A nanobody for a Cytobacillus FeS cluster biogenesis protein

The target is an FeS cluster biogenesis domain-containing protein from Cytobacillus: MSVMFTFTSEAIEAIQSFQKDETTPSYVRYRIANVCCNQMQYDLAMTASAMPQEKIINFNGVDVLYHPADLKYLEGTEIDYKDDGFFIRSPHPLVATF

The starting nanobody, numbered sequentially along its chain: QVQLVESGGGLVQAGGSLRLSCAASGSSISNYDMGWYRQAPGKQRELVAVITTRGRLYYADSVEGRSTISSDNAKNTVYLQLSSLKPEDTAVYYCNAELYEPRVLIRLTIYWGQGTQVTVSS

Folding the sequences together gives this model.
């Protein structure tokens, strides 16, 4: 049973490729940017520092930050990379905030 | 921002067919990957079908061969045609719209409709 989110090997390789540039921040932050009305908004972004409440998961050398309060929306999702872009797949998209 | 309203659900006998509609307002459906999901009692919401902004179609294995997703940009509406319905297809069917925006990596914005009930009797 997966209660956490996952990254495909393609996604990890893409992030590792970005991190070869010395100016690229060392963390990936996976967060819920907005949950309002009928809308849910996921962000995946590079960042240089963790916030005090964030947790870290290491995926094959890539440090991913998330906030525990977001976990109910993030768990079960999969981050993939194909066709020169990132995708986020949700097997259980929550709509509880309608 | 887009609003989505599903319709076309109801009670149908096994082997029957239904066409679900998702009427969009506030933005053109052509800007979004449009999808149908379903949620049976006590189960997680699962993908049924997607039509992407580029026009590619994806179907879950459970409905492949028995479903067709299509869009009508003039009516700003997405359809899901279900045929050869089984009791296992009983669920609330939700329409969604997904907007991917380039950022440092990616932002995904998902909009959901309120759902339409499909009940399949044996």
């Amino acid at each position: 049973m997966s209660v956490m989110f996952t990254f495909t090997s393609e996604a990890i390789e893409a992030i590792q490729s970005f991190q070869k540039d010395e100016t690229t921040p060392s963390y990936v932050r996976y967060r819920i940017a907005n949950v309002c009305c009928n809308q849910m908004q996921y962000d995946l972004a590079m960042t240089a520092s963790a916030m005090p409440q964030e947790k870290i998961i290491n995926f094959n050398g890539v440090d991913v930050l998330y906030h525990p309060a977001d976990l109910k929306y993030l768990e079960g999702t999969e981050i993939d990379y194909k066709d020169d872009g990132f995708f986020i797949r949700s097997p259980h998209p929550l709509v509880a905030t309608f | 921002q887009v609003q989505l309203v599903e319709s076309g659900g109801g009670l149908v006998q096994a082997g029957g067919s239904l066409r679900l509609s998702c009427a969009a307002s506030g933005s053109s459906i052509s800007n979004y990957d449009m999808g149908w999901y379903r949620q049976a009692p006590g189960k997680q919401r699962e993908l049924v079908a997607v039509i992407t902004t580029r026009g590619r179609l994806y179907y879950a294995d459970s409905v492949e061969g028995r479903s067709t997703i299509s869009s009508d940009n003039a009516k700003n509406t997405v359809y899901l045609q279900l045929s050869s319905l089984k009791p296992e297809d009983t669920a609330v069917y939700y329409c969604n719209a997904e907007l991917y925006e380039p950022r440092v990596l990616i932002r995904l914005t998902i909009y959901w409709g309120q759902g339409t009930q499909v009940t399949v009797s044996s």

Every structure and effect on binding described here is a computed estimate, plausible but never measured.

What happens with I110S, a swap in the nanobody's CDR3 loop? The modelled interface deteriorates. Serine replaces a hydrophobic side chain with a small polar one, but neither version has a reliable placement on the target, so contacts cannot explain the difference. The starting sequence remains the working design.

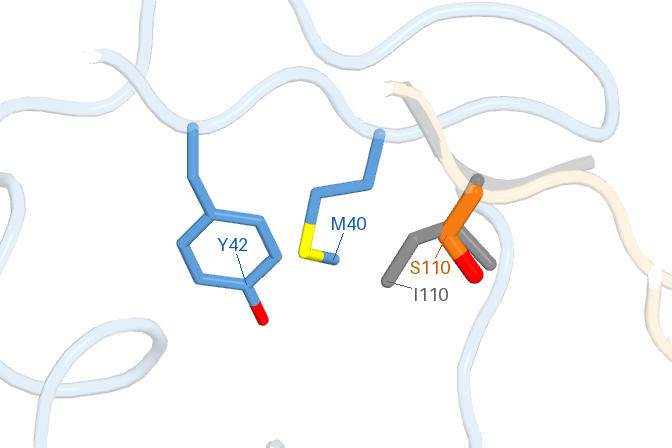
I110S near target Met40 and Tyr42, with the old side chain gray, the new one orange and target residues blue. Here and below, any dashes link polar atoms that lie close in one sampled model; the description keeps to bonds found in a majority of the models.

What about I106V, also in CDR3? This swap is predicted to stabilize the complex and enters the working design. The nanobody now takes a definite position, with Val106 hydrogen bonding backbone to backbone with target Leu44 and nestling against target Leu44, Phe86 and Ile88. Valine is one carbon smaller than isoleucine and may fit this hydrophobic patch more easily.

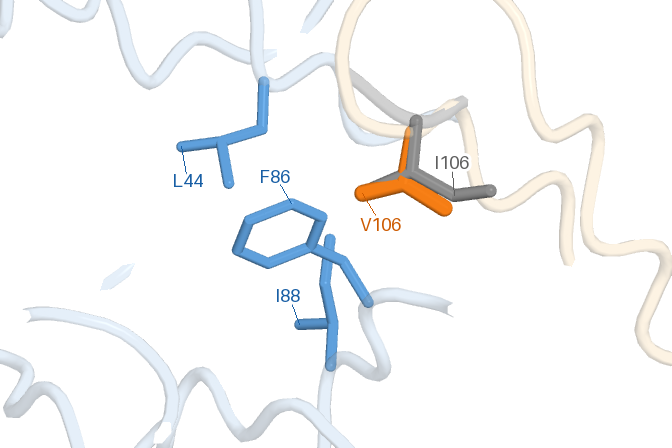
I106V with target Leu44, Phe86 and Ile88.

How does R54S/V104R/V106A fare? The modelled interface deteriorates, and the placement becomes uncertain. Binder Arg54, in CDR2, had no consistent target contact, while Val104, in CDR3, lay against target Met46. Alanine at 106 would fill less of the hydrophobic patch, though this step cannot separate the swaps. Val106 stays.

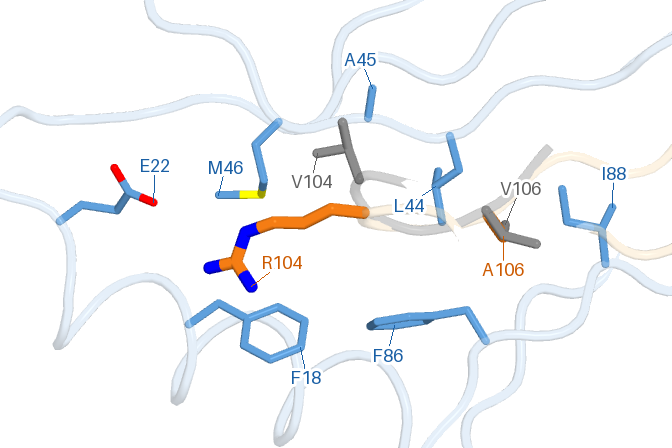
V106A and V104R with target residues including Leu44, Met46, Phe86 and Ile88.

What does reversing a CDR3 charge with R107D do? It is predicted to destabilize the complex greatly, leaving no dependable binding position. Binder Arg107 formed a salt bridge with target Asp43 and touched target Gln41, despite lying near the positive target Arg31. Aspartate would put a negative charge beside Asp43, which suggests that this salt bridge matters more than the repulsion from Arg31.

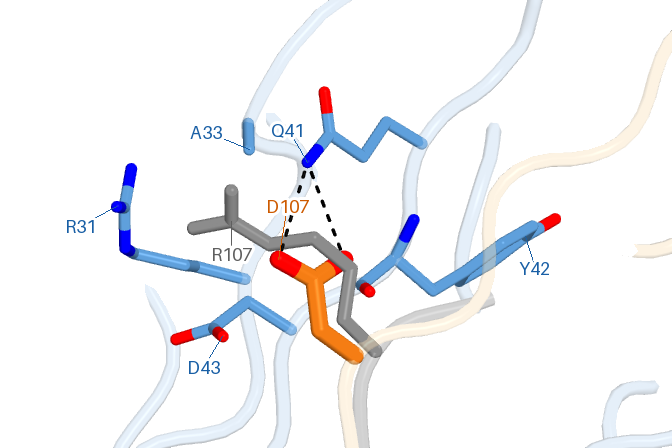
R107D with target residues including Arg31, Gln41 and Asp43.

And the CDR3 combination Y100W/R107T/Y111N? The modelled interface worsens and loses its defined arrangement. Binder Tyr100 had rested on target Phe87 and hydrogen bonded to the backbone of target Ile88, while Tyr111 had touched and hydrogen bonded to target Gln39. Threonine also cannot replace the salt bridge of binder Arg107. Any of these changes could contribute.

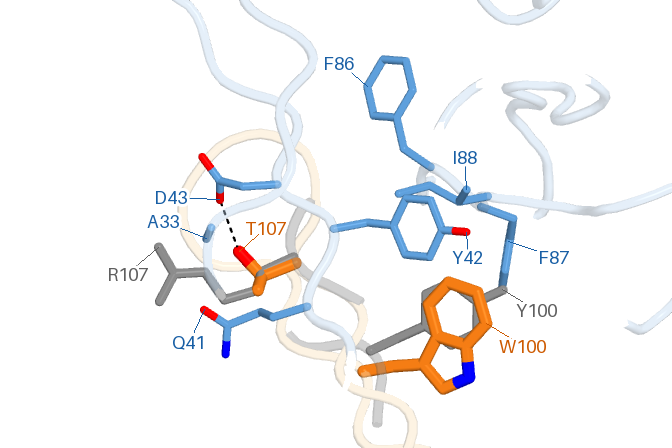
R107T and Y100W with target residues including Asp43, Phe87 and Ile88.

Where does Y100F/L105F/L108S lead? To a large predicted destabilization, with the nanobody no longer reliably placed. Binder Leu105 sat among target Phe18, Val28, Leu44, Ala45, Met46 and Phe86, where phenylalanine may be too bulky. Binder Leu108 paired its backbone with target Tyr42 and leaned on that residue and target Ile88, a surface serine would cover poorly. Phenylalanine at 100 also lacks tyrosine's hydroxyl, so the cause remains open.

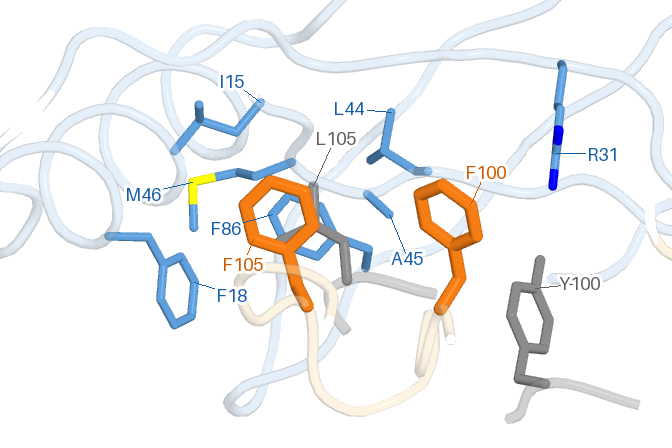
L105F and Y100F with target residues including Phe18, Leu44, Met46 and Phe86.

What follows from V106N alone? The modelled interface deteriorates sharply, and no clear placement survives. Asparagine brings a polar amide to the spot where valine met target Leu44, Phe86 and Ile88. Burying that amide is probably costly, and asparagine lacks the branching next to the backbone that suits an extended strand.

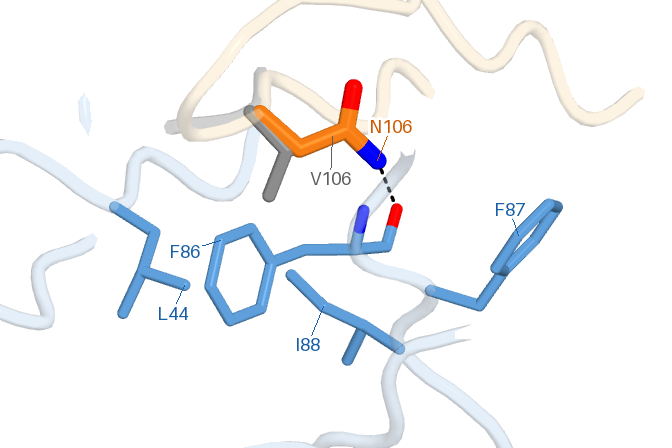
V106N with target Leu44, Phe86, Phe87 and Ile88.

How about V104N? The modelled interface improves greatly, and Asn104 joins the working design. Where valine only touched target Met46, asparagine touches target Ala45 too and hydrogen bonds to the Met46 backbone. Elsewhere, binder Leu105 gains a backbone hydrogen bond with target Leu44, Thr109 takes over from Arg107 in resting against target Gln41, and framework Arg45 reaches target Val95. The amide seems to find a polar partner here, which may help seat the whole loop.

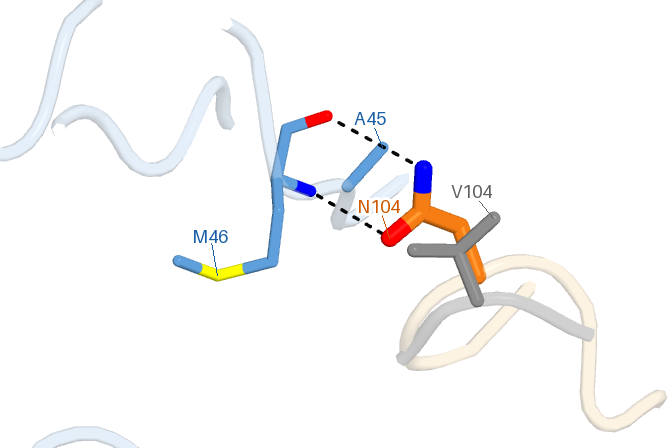
V104N with target Ala45 and Met46.

What comes of Y100R/N104R/I110A? The complex is predicted to be much less stable. Binder Arg100 still touches target Phe87 but lacks the hydrogen bond to target Ile88. Arg104 keeps the bond to target Met46 but loses target Ala45, and Ala110 keeps its backbone pairing with target Met40 but no longer reaches target Tyr42. The Leu105 backbone bond and Arg45 contact just gained also vanish, and new contacts from binder Arg107 and Trp112 apparently do not compensate.

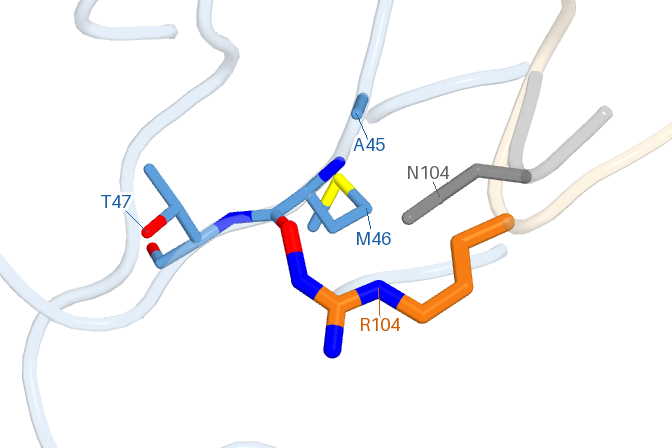
N104R with target Ala45, Met46 and Thr47.

What is the effect of the conservative CDR3 swap T109S? It is predicted to destabilize the complex. Serine preserves the hydrogen bond to target Gln41 but loses threonine's close fit against target Gln39 and Gln41, and binder Arg45 loses touch with target Val95. Threonine's methyl group appears useful even on this polar surface, so Thr109 stays.

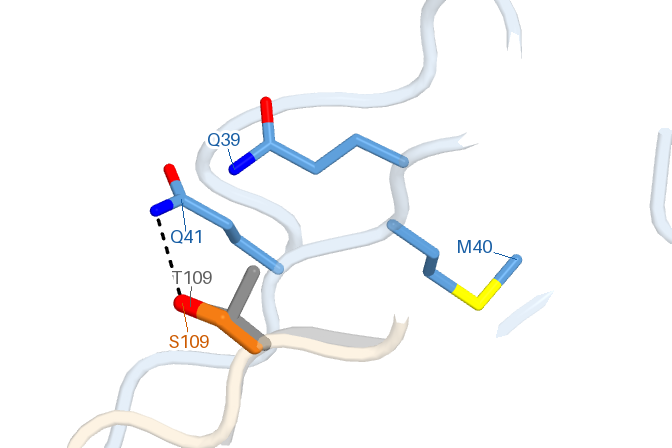
T109S with target Gln39, Met40 and Gln41.

What does Y111D bring? A steep deterioration of the modelled interface, with the nanobody's position now in doubt. Binder Tyr111 lay against target Gln39. Short, charged aspartate offers no comparable broad surface, which may account for the loss.

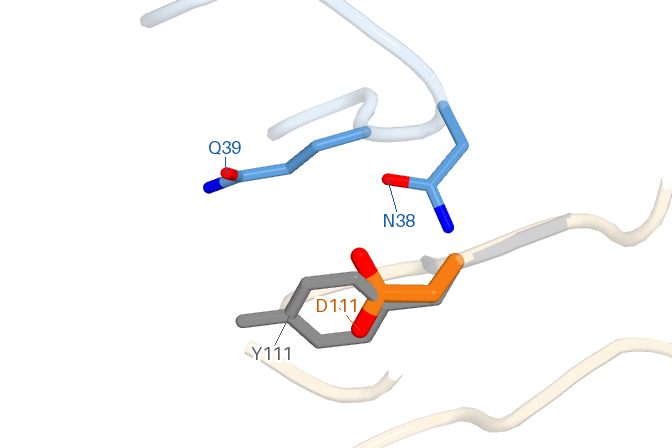
Y111D overlaid on the working design, with target Asn38 and Gln39.

How does the design respond to Y100A? The modelled interface deteriorates. Alanine only grazes target Phe86, giving up tyrosine's contact with target Phe87 and its hydrogen bond to target Ile88. Binder Glu98 moves against Phe87, and framework Gln44 and Arg45 meet target Pro91, while binder Arg45, Asn104 and Leu105 lose other contacts. The interface seems to rearrange around the missing ring without fully recovering.

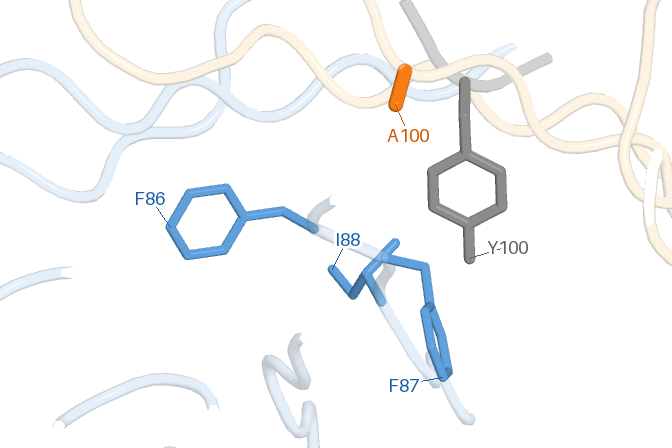
Y100A with target Phe86, Phe87 and Ile88.

What happens with N104P/L108N/Y111R? These swaps are predicted to destabilize the complex severely, and the placement is again unreliable. Proline cannot donate a hydrogen bond to the backbone of target Met46, asparagine is polar where leucine met target Tyr42 and Ile88, and arginine replaces the ring beside target Gln39. Their separate effects are unknown.

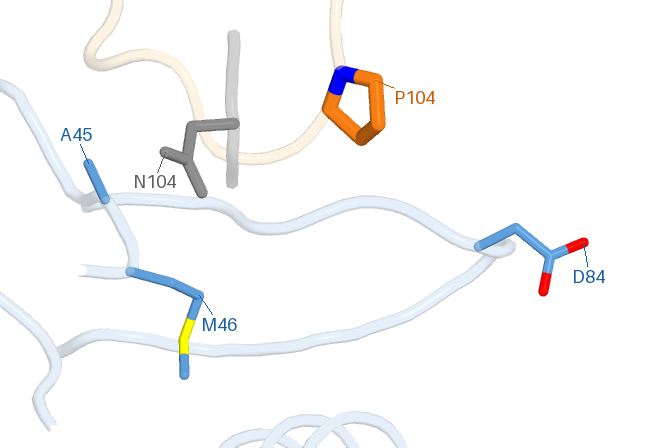
N104P overlaid on the working design, with target Ala45, Met46 and Asp84.

And Y100K by itself? The modelled interface deteriorates greatly. Lysine still reaches target Phe87 but makes no hydrogen bond to target Ile88. Alanine lacks that bond too and does less harm, so the contacts explain only part of the result. A flexible, charged side chain may be an added liability here.

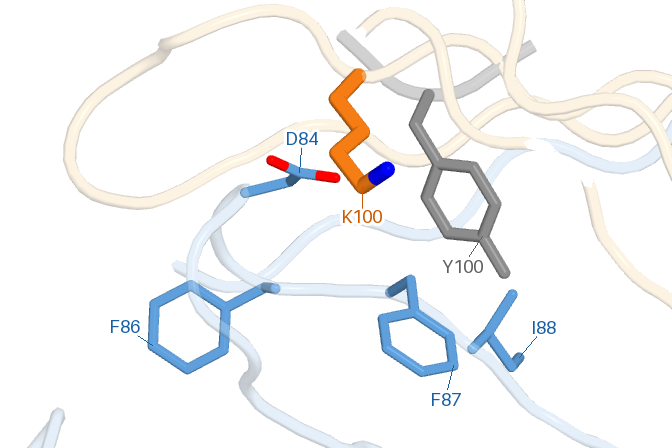
Y100K with target Asp84, Phe86, Phe87 and Ile88.

How does V106Y/L108M/T109G turn out? The predicted complex is far less stable and has no settled arrangement. Tyrosine probably crowds the space beside target Leu44 and Phe86, methionine changes the shape facing target Tyr42 and Ile88, and glycine removes the side chain that bonded to target Gln41. The step does not show which matters most.

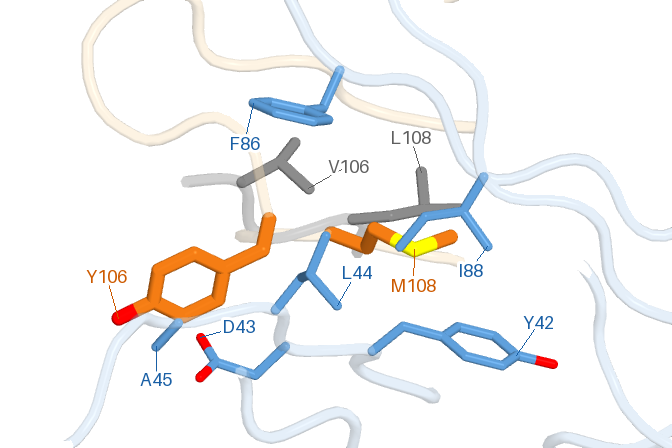
V106Y and L108M overlaid on the working design, with target residues including Tyr42, Leu44, Phe86 and Ile88.

What about L99R/Y100H/V106T? The modelled interface improves, and these swaps enter the working design. Binder position 99, in CDR3, has no consistent target contact before or after. His100 preserves both the contact with target Phe87 and the hydrogen bond to the backbone of target Ile88. Thr106, shaped much like valine, keeps its contacts and adds a hydrogen bond to the backbone of target Phe86. That bond is a plausible contributor, but no swap can be credited alone.

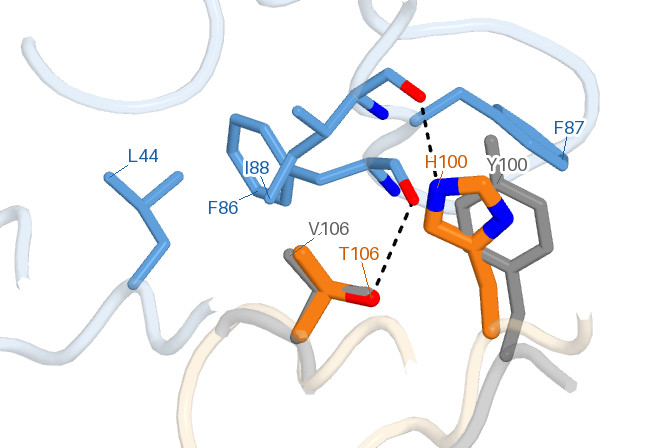
V106T and Y100H with target Leu44, Phe86, Phe87 and Ile88.

This is the best design overall. It differs from the start by L99R/Y100H/V104N/I106T and has a confidently predicted, much improved interface: QVQLVESGGGLVQAGGSLRLSCAASGSSISNYDMGWYRQAPGKQRELVAVITTRGRLYYADSVEGRSTISSDNAKNTVYLQLSSLKPEDTAVYYCNAERHEPRNLTRLTIYWGQGTQVTVSS

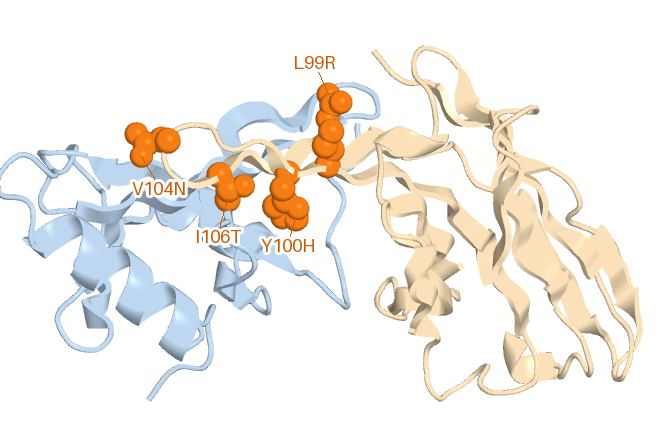
The whole final complex, with the target pale blue, the nanobody pale orange and side chains that differ from the start as orange spheres.

The predictions favor a CDR3 that runs along the target's strand, with binder residues 105, 106, 108 and 110 pairing backbones with target Leu44, Tyr42 and Met40. Framework residues, including Arg45 and Trp112, add contacts along the target loop from Pro91 to Val95.

On the binder, they favor a compact, branched side chain at 106, valine or threonine, and a ring that can hydrogen bond at 100, tyrosine or histidine. They also favor asparagine at 104 for the target Met46 backbone, arginine at 107 for target Asp43, threonine at 109 for target Gln41 and tyrosine at 111 for target Gln39. Leu105, Leu108 and Ile110 supply hydrophobic contact, although the leucines were only changed in combinations. The predictions argue against asparagine or isoleucine at 106, aspartate at 107 or 111, lysine or alanine at 100, and serine at 109 or 110.